# A heavy-chain-led antibody Fv against the helix and tail of a YjgF-like protein

The most distinctive residue of this site is a leucine on a helix of the target, a greasy side chain with glutamates close by in the sequence. The target is a YjgF-like protein from leotiomyceta, and the binder is an antibody Fv, a heavy and a light variable domain. Every structure and outcome below was computed by a prediction model, and none has been tested at the bench.

Target sequence: MLLRFTQSQAIKSPGHVWLSGQIPADAEGNLIKGSMTEQAQAIIKNTEAILLEAGSSLEYVVKVVVYVKDAKVMPEFAAVYDPAFPHKPARSMVEVSSLPAGVDIQVDFIAVTMSPNL

Starting binder, heavy then light chain: VH: EVQLVESGPALVKPTQTLTLTCSFSGFSLSTGILLISWIRQPPGKALEWLALIALLKYSDYITYSSSLKTRLTISKDTSKSQVVLTMTNMDPVDTATYYCARVYQRADEGILAFDLWGRGTLVTVSS VL: QPVLTQPPSASGTPGQRVTISCSGSSSNIGSSAVSWYQQVPGTAPKLLIYGNSKRPSGVPDRFSGSKSATSASLAISGLQSEDEADYYCAARSSDSKFSIVFGGGTKLTVL

Residues are numbered sequentially along each chain as shown, not by an antibody scheme.

The leucine is target Leu52. In the starting model, heavy Leu35, Ala54, Leu56 and Tyr61 and light Phe98 all packed against it. Around it lay three other regions. Target Glu48 took hydrogen bonds from the backbone of heavy Lys57, Tyr58 and Ser59. Target Lys12 and Ala54 met heavy Ala107. The target's tail, Ser115 to Leu118, met heavy Tyr104, Arg106 and Asp115 and light Tyr50 and Pro56. Each step below was compared with the reference, the best design so far by predicted binding.

## Heavy p.Gly110Asp

This mutation lay in CDR-H3, at a glycine with no steady contact to the target. Taken on its own, p.Gly110Asp appeared to favor binding in the predictions, and it was carried into the reference. Asp110 made no steady contact either. Elsewhere, the side chain of heavy Arg106 gained a hydrogen bond to the backbone of target Ser115. Any benefit was therefore probably indirect, and the contacts do not settle how it arose.

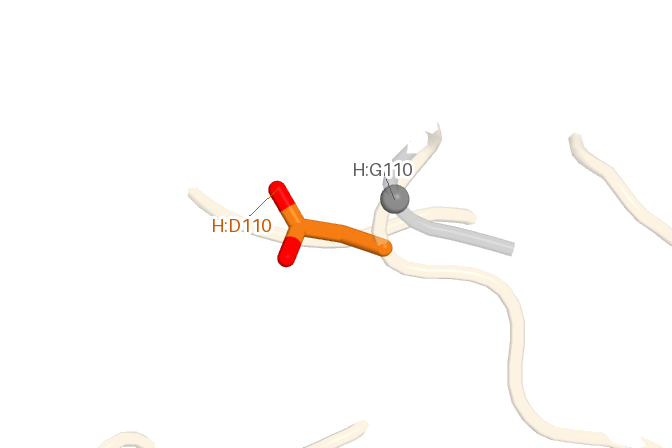
Close-up of heavy p.Gly110Asp, old side chain gray and new one orange, with no target residue (blue) near enough to be drawn. Only one of the repeated predictions is pictured each time, with dashes for its possible hydrogen bonds; the description keeps to bonds found in a majority of the models.

## Heavy p.Ala107Ser

Ala107, also in CDR-H3, made a backbone hydrogen bond to target Lys12 and packed on target Ala54. p.Ala107Ser in the heavy chain was predicted to weaken binding to the target greatly, so the reference stood. The serine side chain bonded to the backbone of target Glu53, but both original contacts went, and heavy Leu35 and Ala54 lost their hold on target Leu52. A likely reason is that even a small polar addition was poorly tolerated here.

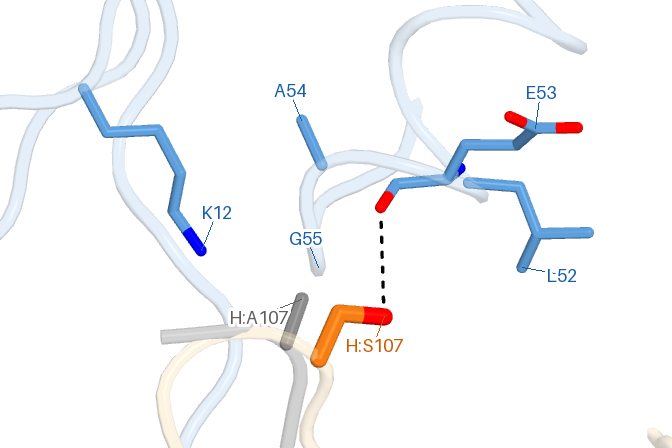
Close-up of heavy p.Ala107Ser beside target Lys12, Leu52, Glu53, Ala54 and Gly55.

## Heavy p.Leu35Lys

Leu35 in CDR-H1 packed on target Leu52, grease against grease. With p.Leu35Lys, the binder was expected to do far worse against the target than the reference, which was kept. Lys35 still touched Leu52, while heavy Arg106 lost its bond to the backbone of Ser115. The probable cause is that a charged side chain is a poor partner for a greasy leucine, even when the two still meet.

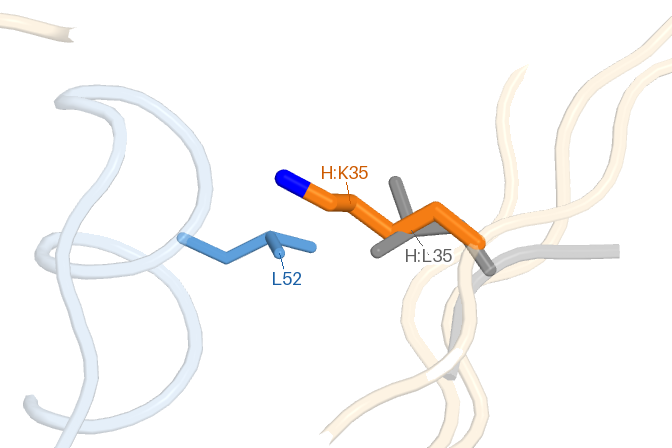
Close-up of heavy p.Leu35Lys at target Leu52.

## Heavy p.Tyr104Thr

Tyr104 in CDR-H3 served the target's tail: its side chain hydrogen-bonded to the backbone of Pro116 and packed on Leu118. The binder bearing p.Tyr104Thr was predicted to stick to the target far worse than the reference, and the mutation was dropped. Thr104 kept some contact with Leu118 but lost the bond to Pro116, and neighboring Arg106 gave up its contacts with Ser115 and Asn117. Threonine was probably too small to replace the tyrosine's broad ring.

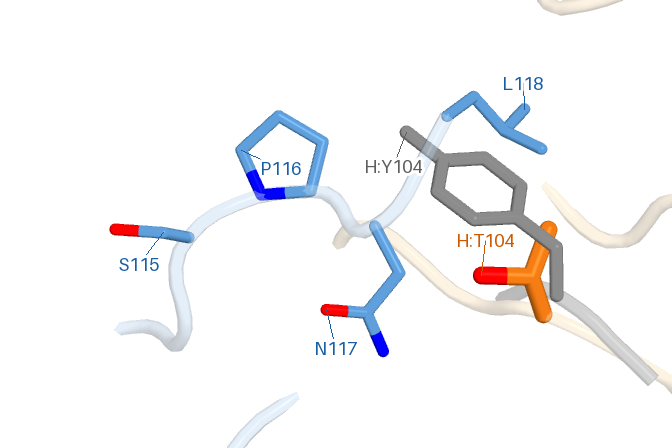
Close-up of heavy p.Tyr104Thr at target Ser115, Pro116, Asn117 and Leu118.

## Heavy p.Tyr61Phe

Tyr61 in CDR-H2 packed on target Ala49, Leu52 and Glu53 and hydrogen-bonded to Glu53. The mutation removed only its hydroxyl group. Taken on its own, p.Tyr61Phe appeared to disfavor binding strongly in the predictions, and the reference was unchanged. Phe61 held on to Leu52 alone, although heavy Asp110 gained a salt bridge with target Lys12. Losing the polar link to Glu53 may have contributed.

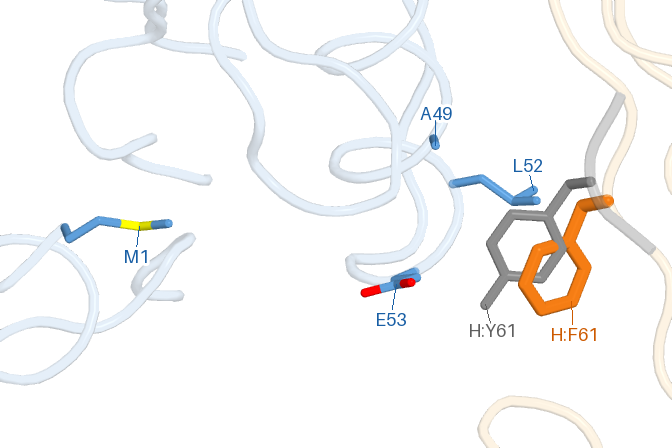
Close-up of heavy p.Tyr61Phe near target Met1, Ala49, Leu52 and Glu53.

## Heavy p.Gln105His

Gln105 in CDR-H3 hydrogen-bonded through its side chain to the backbone of target Leu52, and through its own backbone to Ser115. p.Gln105His in the heavy chain was predicted to strengthen binding to the target, and it joined p.Gly110Asp in the reference. His105 kept the side-chain bond to Leu52 and added packing on target Glu53, at the cost of the bond to Ser115. Histidine can carry a positive charge, which may suit the acidic Glu53.

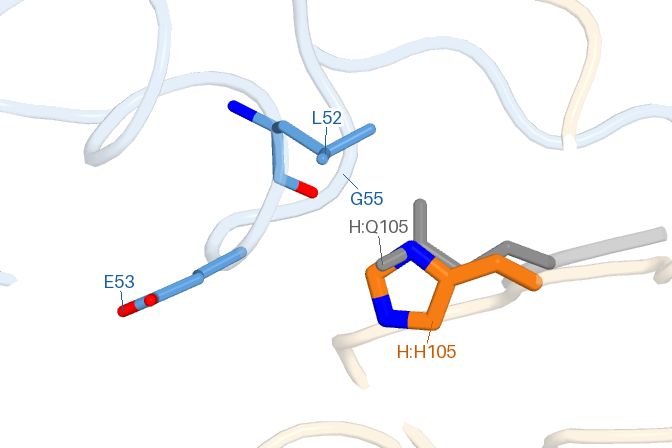
Close-up of heavy p.Gln105His at target Leu52, Glu53 and Gly55.

## Heavy p.Ala107Val

This step returned to Ala107, which still bonded to Lys12 through its backbone and packed on target Ala54. This time the replacement was greasy rather than polar. Binder against target, p.Ala107Val was a predicted regression from the reference, which stayed as it was. Val107 packed on Ala54 and Gly55, but the backbone bond to Lys12 was lost, as it had been with serine. Added size at this position is the simplest common explanation.

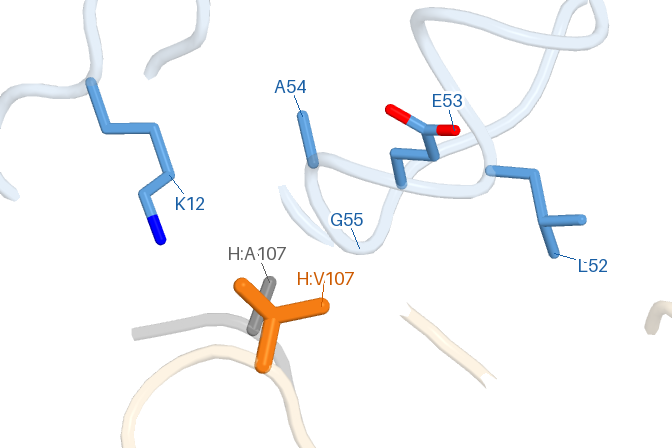
Close-up of heavy p.Ala107Val beside target Lys12, Leu52, Glu53, Ala54 and Gly55.

## Light p.Lys97His

Lys97 in CDR-L3 packed on target Glu53. The binder bearing p.Lys97His was predicted to stick to the target about as well as the reference, and the mutation was not carried forward. His97 still packed on Glu53 and added a side-chain hydrogen bond to its backbone. Both residues are polar and can be positively charged, which may be why either served beside a glutamate.

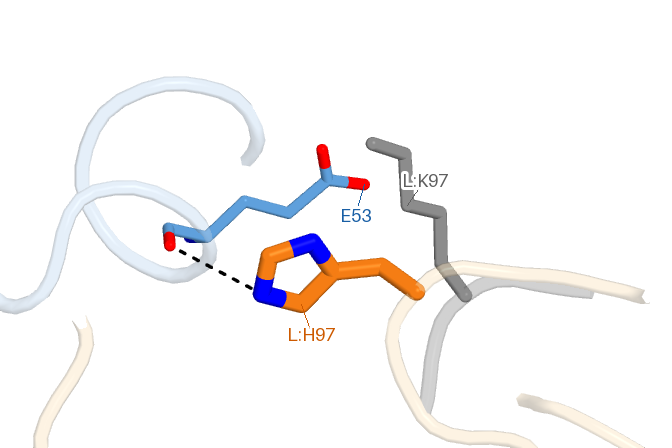
Close-up of light p.Lys97His at target Glu53.

## Light p.Phe98Trp

Phe98, next along in CDR-L3, packed on target Leu52 and Glu53. Taken on its own, p.Phe98Trp appeared to be binding-neutral in the predictions, and phenylalanine was retained. Trp98 touched the same two residues. One large aromatic ring plausibly did the work of the other.

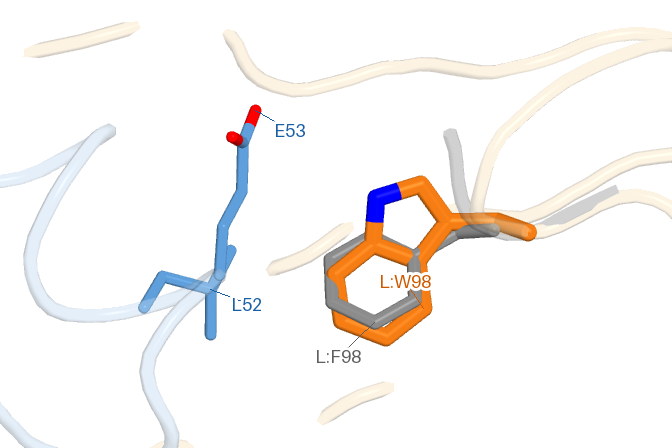
Close-up of light p.Phe98Trp at target Leu52 and Glu53.

## Heavy p.Leu56Phe with light p.Ser57Asn

Leu56 in CDR-H2 packed on target Glu48 and Leu52. Ser57 in CDR-L2 shared a backbone-to-backbone hydrogen bond with target Leu118. Together, the two mutations were predicted to weaken binding greatly, and neither was kept. Yet Phe56 and Asn57 held the same contacts as their predecessors. Heavy Ala54 lost its packing on Leu52, and Arg106 its bond to Ser115. The bulkier phenylalanine may have crowded its surroundings, but the pair cannot be separated.

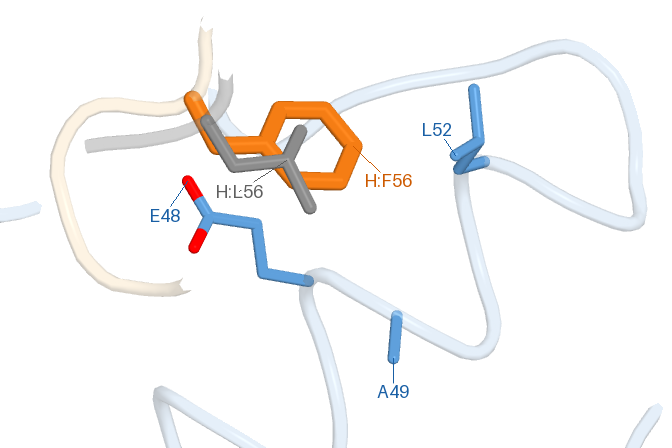
Close-up of heavy p.Leu56Phe at target Glu48, Ala49 and Leu52.

## Light p.Phe98Lys

Phe98 was tried again, now with a charged residue in place of the ring that packed on Leu52 and Glu53. Binder against target, p.Phe98Lys was a large predicted regression from the reference, which remained in place. Lys98 formed a salt bridge with Glu53 but lost Leu52, and neighboring Lys97 lost its own packing on Glu53. The new charge pair apparently did not repay the lost greasy contact.

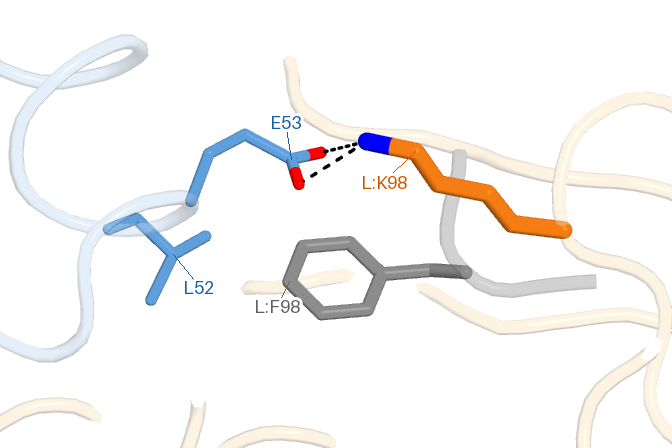
Close-up of light p.Phe98Lys at target Leu52 and Glu53.

## Heavy p.Ile33Arg with light p.Pro56Gly

Ile33 in CDR-H1 packed on target Leu52 and Ser57, and Pro56 in CDR-L2 packed on Leu118. The binder bearing both mutations was predicted to stick to the target worse than the reference, and both were set aside. Arg33 kept Leu52 but lost Ser57, while Gly56 touched nothing steadily. Heavy Tyr104 also lost its bond to Pro116. Both changes gave up greasy surface, which is a plausible cause, though their shares are unknown.

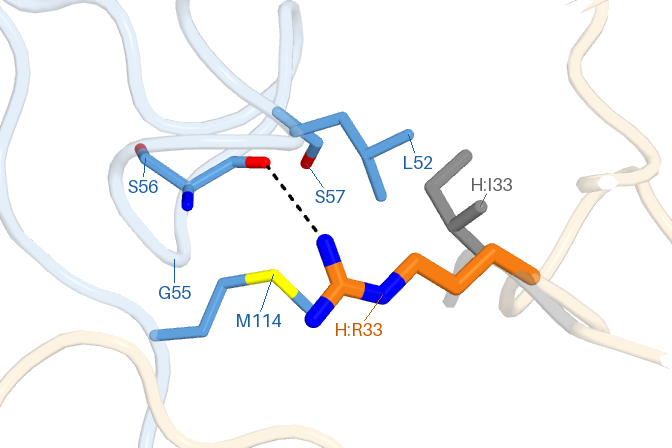
Close-up of heavy p.Ile33Arg near target Leu52, Gly55, Ser56, Ser57 and Met114.

## Heavy p.Phe114Leu with heavy p.Asp115Asn

These neighbors sit near the end of CDR-H3. Phe114 had no steady contact with the target, and Asp115 packed on Leu118. Taken together, the two mutations appeared to favor binding in the predictions, and both entered the reference. Leu114 still touched nothing steadily, and Asn115 kept Leu118. Tyr104 gained packing on Asn117, while Arg106 exchanged its contacts with Ser115 and Asn117 for packing on Pro116. Removing a negative charge beside greasy Leu118 may have helped, but the pair was never split.

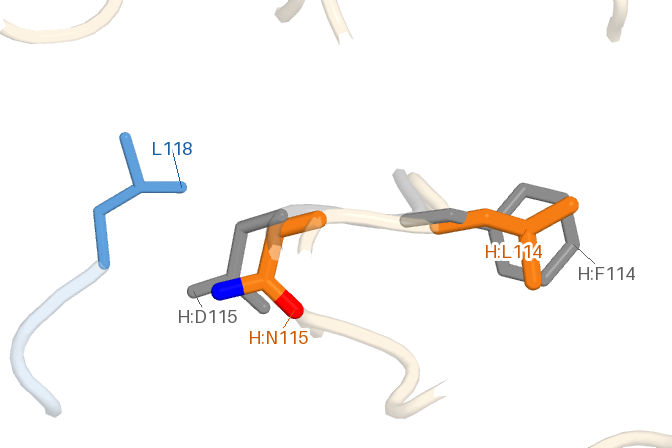
Close-up of heavy p.Asp115Asn and p.Phe114Leu at target Leu118.

## Heavy p.Tyr61Phe, on the updated reference

The same mutation was now made with His105, Leu114 and Asn115 present. Tyr61 again packed on Ala49, Leu52 and Glu53 and hydrogen-bonded to Glu53. This time p.Tyr61Phe was predicted to leave binding to the target as it was, and the reference kept its tyrosine. Phe61 retained both Ala49 and Leu52, and light Lys97 gained a salt bridge with Glu53. The hydroxyl's bond was lost in both tests, so that loss alone cannot explain the earlier large drop. The surroundings seem to matter.

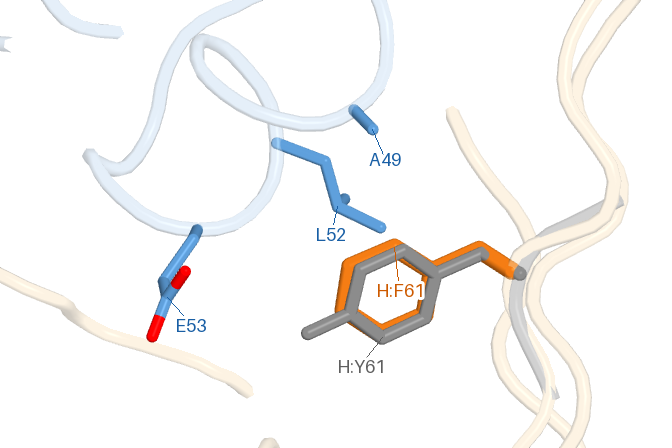
Close-up of heavy p.Tyr61Phe at target Ala49, Leu52 and Glu53 on the updated reference.

## Heavy p.Leu56Val with light p.Tyr50Met

Leu56 packed on Glu48 and Leu52, as before. Light Tyr50, a framework residue, packed on Leu118. Binder against target, the pair was a predicted regression from the reference, and neither mutation was adopted. Val56 kept Glu48 but lost Leu52, and Met50 made no steady contact. Tyr104 and Asn115 also lost contacts with the tail. Valine's shorter side chain probably reached less of Leu52, but the two effects cannot be divided.

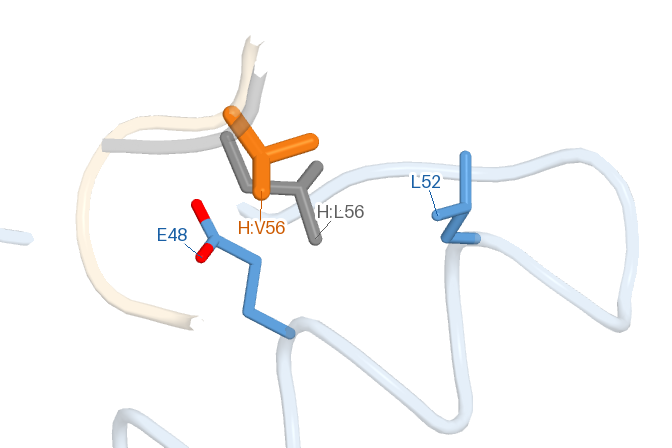
Close-up of heavy p.Leu56Val at target Glu48 and Leu52.

## Heavy p.Tyr58Arg

Tyr58 in CDR-H2 packed on target Ile44, Glu48, Leu58 and Ala84, and its backbone hydrogen-bonded to Glu48. The binder bearing p.Tyr58Arg was predicted to stick to the target worse than the reference, so tyrosine stayed. Arg58 kept the backbone bond and most of the packing but lost Leu58. An aromatic ring probably suits this largely greasy pocket better than a charged chain, even with a glutamate nearby.

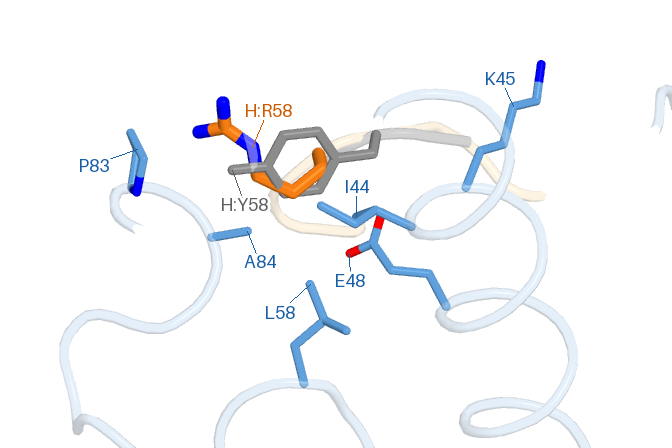
Close-up of heavy p.Tyr58Arg near target Ile44, Lys45, Glu48, Leu58, Pro83 and Ala84.

## Heavy p.Ser30Trp

Ser30 in CDR-H1 had no steady contact with the target. Taken on its own, p.Ser30Trp appeared to disfavor binding in the predictions, and the reference was left alone. Trp30 found no steady contact either. Arg106 regained its bonds to Ser115 and Asn117, but Tyr104 lost its packing on Pro116 and Asn117, and Leu35 its packing on Leu52. A large greasy residue with nothing to cover may simply have been a burden, though the contacts do not prove it.

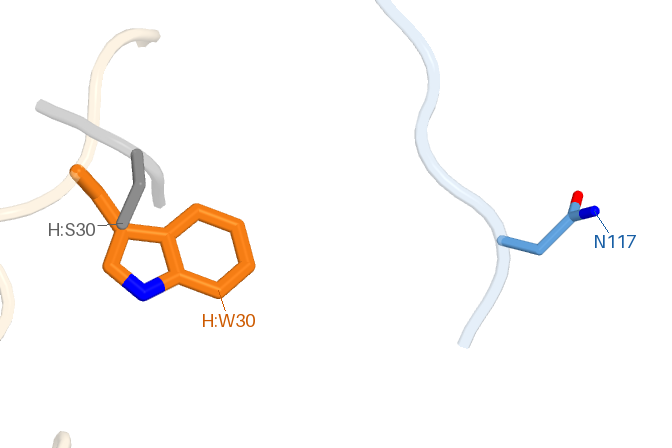
Close-up of heavy p.Ser30Trp, with target Asn117 the nearest residue drawn.

## The best design

The best design carried four heavy-chain mutations: p.Gly110Asp, p.Gln105His, p.Phe114Leu and p.Asp115Asn. It was predicted to bind far better than the starting design, and the model was confident of its interface. Whether it binds in reality is unknown.

Final binder, heavy then light chain: VH: EVQLVESGPALVKPTQTLTLTCSFSGFSLSTGILLISWIRQPPGKALEWLALIALLKYSDYITYSSSLKTRLTISKDTSKSQVVLTMTNMDPVDTATYYCARVYHRADEDILALNLWGRGTLVTVSS VL: QPVLTQPPSASGTPGQRVTISCSGSSSNIGSSAVSWYQQVPGTAPKLLIYGNSKRPSGVPDRFSGSKSATSASLAISGLQSEDEADYYCAARSSDSKFSIVFGGGTKLTVL

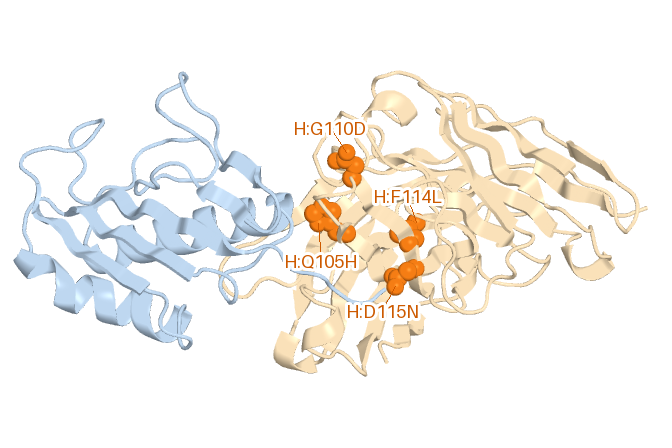
The whole final complex, target pale blue and binder pale orange, with the side chains that differ from the start shown as orange spheres.

## What this target wants from a binder

The predictions favored a greasy, well-fitted cover over target Leu52. Heavy position 35 called for an uncharged greasy residue, and light position 98 for a large aromatic, either phenylalanine or tryptophan. Leucine was the best residue seen at heavy 56, and isoleucine at heavy 33, but their replacements were tested only alongside light-chain changes, so that advice is tentative.

Around the leucine, the acidic Glu53 suited histidine at heavy 105 and either lysine or histidine at light 97. A salt bridge to it did not make up for losing the aromatic at light 98. Tyrosine was the safer choice at heavy 61, since phenylalanine looked costly in one background and neutral in another.

Heavy 107 favored alanine: both larger residues lost the backbone bond to Lys12. Heavy 58 favored tyrosine, in the pocket beside Ile44, Leu58 and Ala84. For the tail, tyrosine at heavy 104 looked important, and asparagine at heavy 115 came out ahead of aspartate, though only together with leucine at 114. Light Tyr50 and Pro56 appeared worth keeping, with the same doubt about paired changes.

Two cautions remain. The bonds from heavy Arg106 to the tail came and went without tracking the predicted outcome, so they are a poor guide by themselves. Residues without steady contacts still mattered: aspartate at heavy 110 was favored, and tryptophan at heavy 30 was not.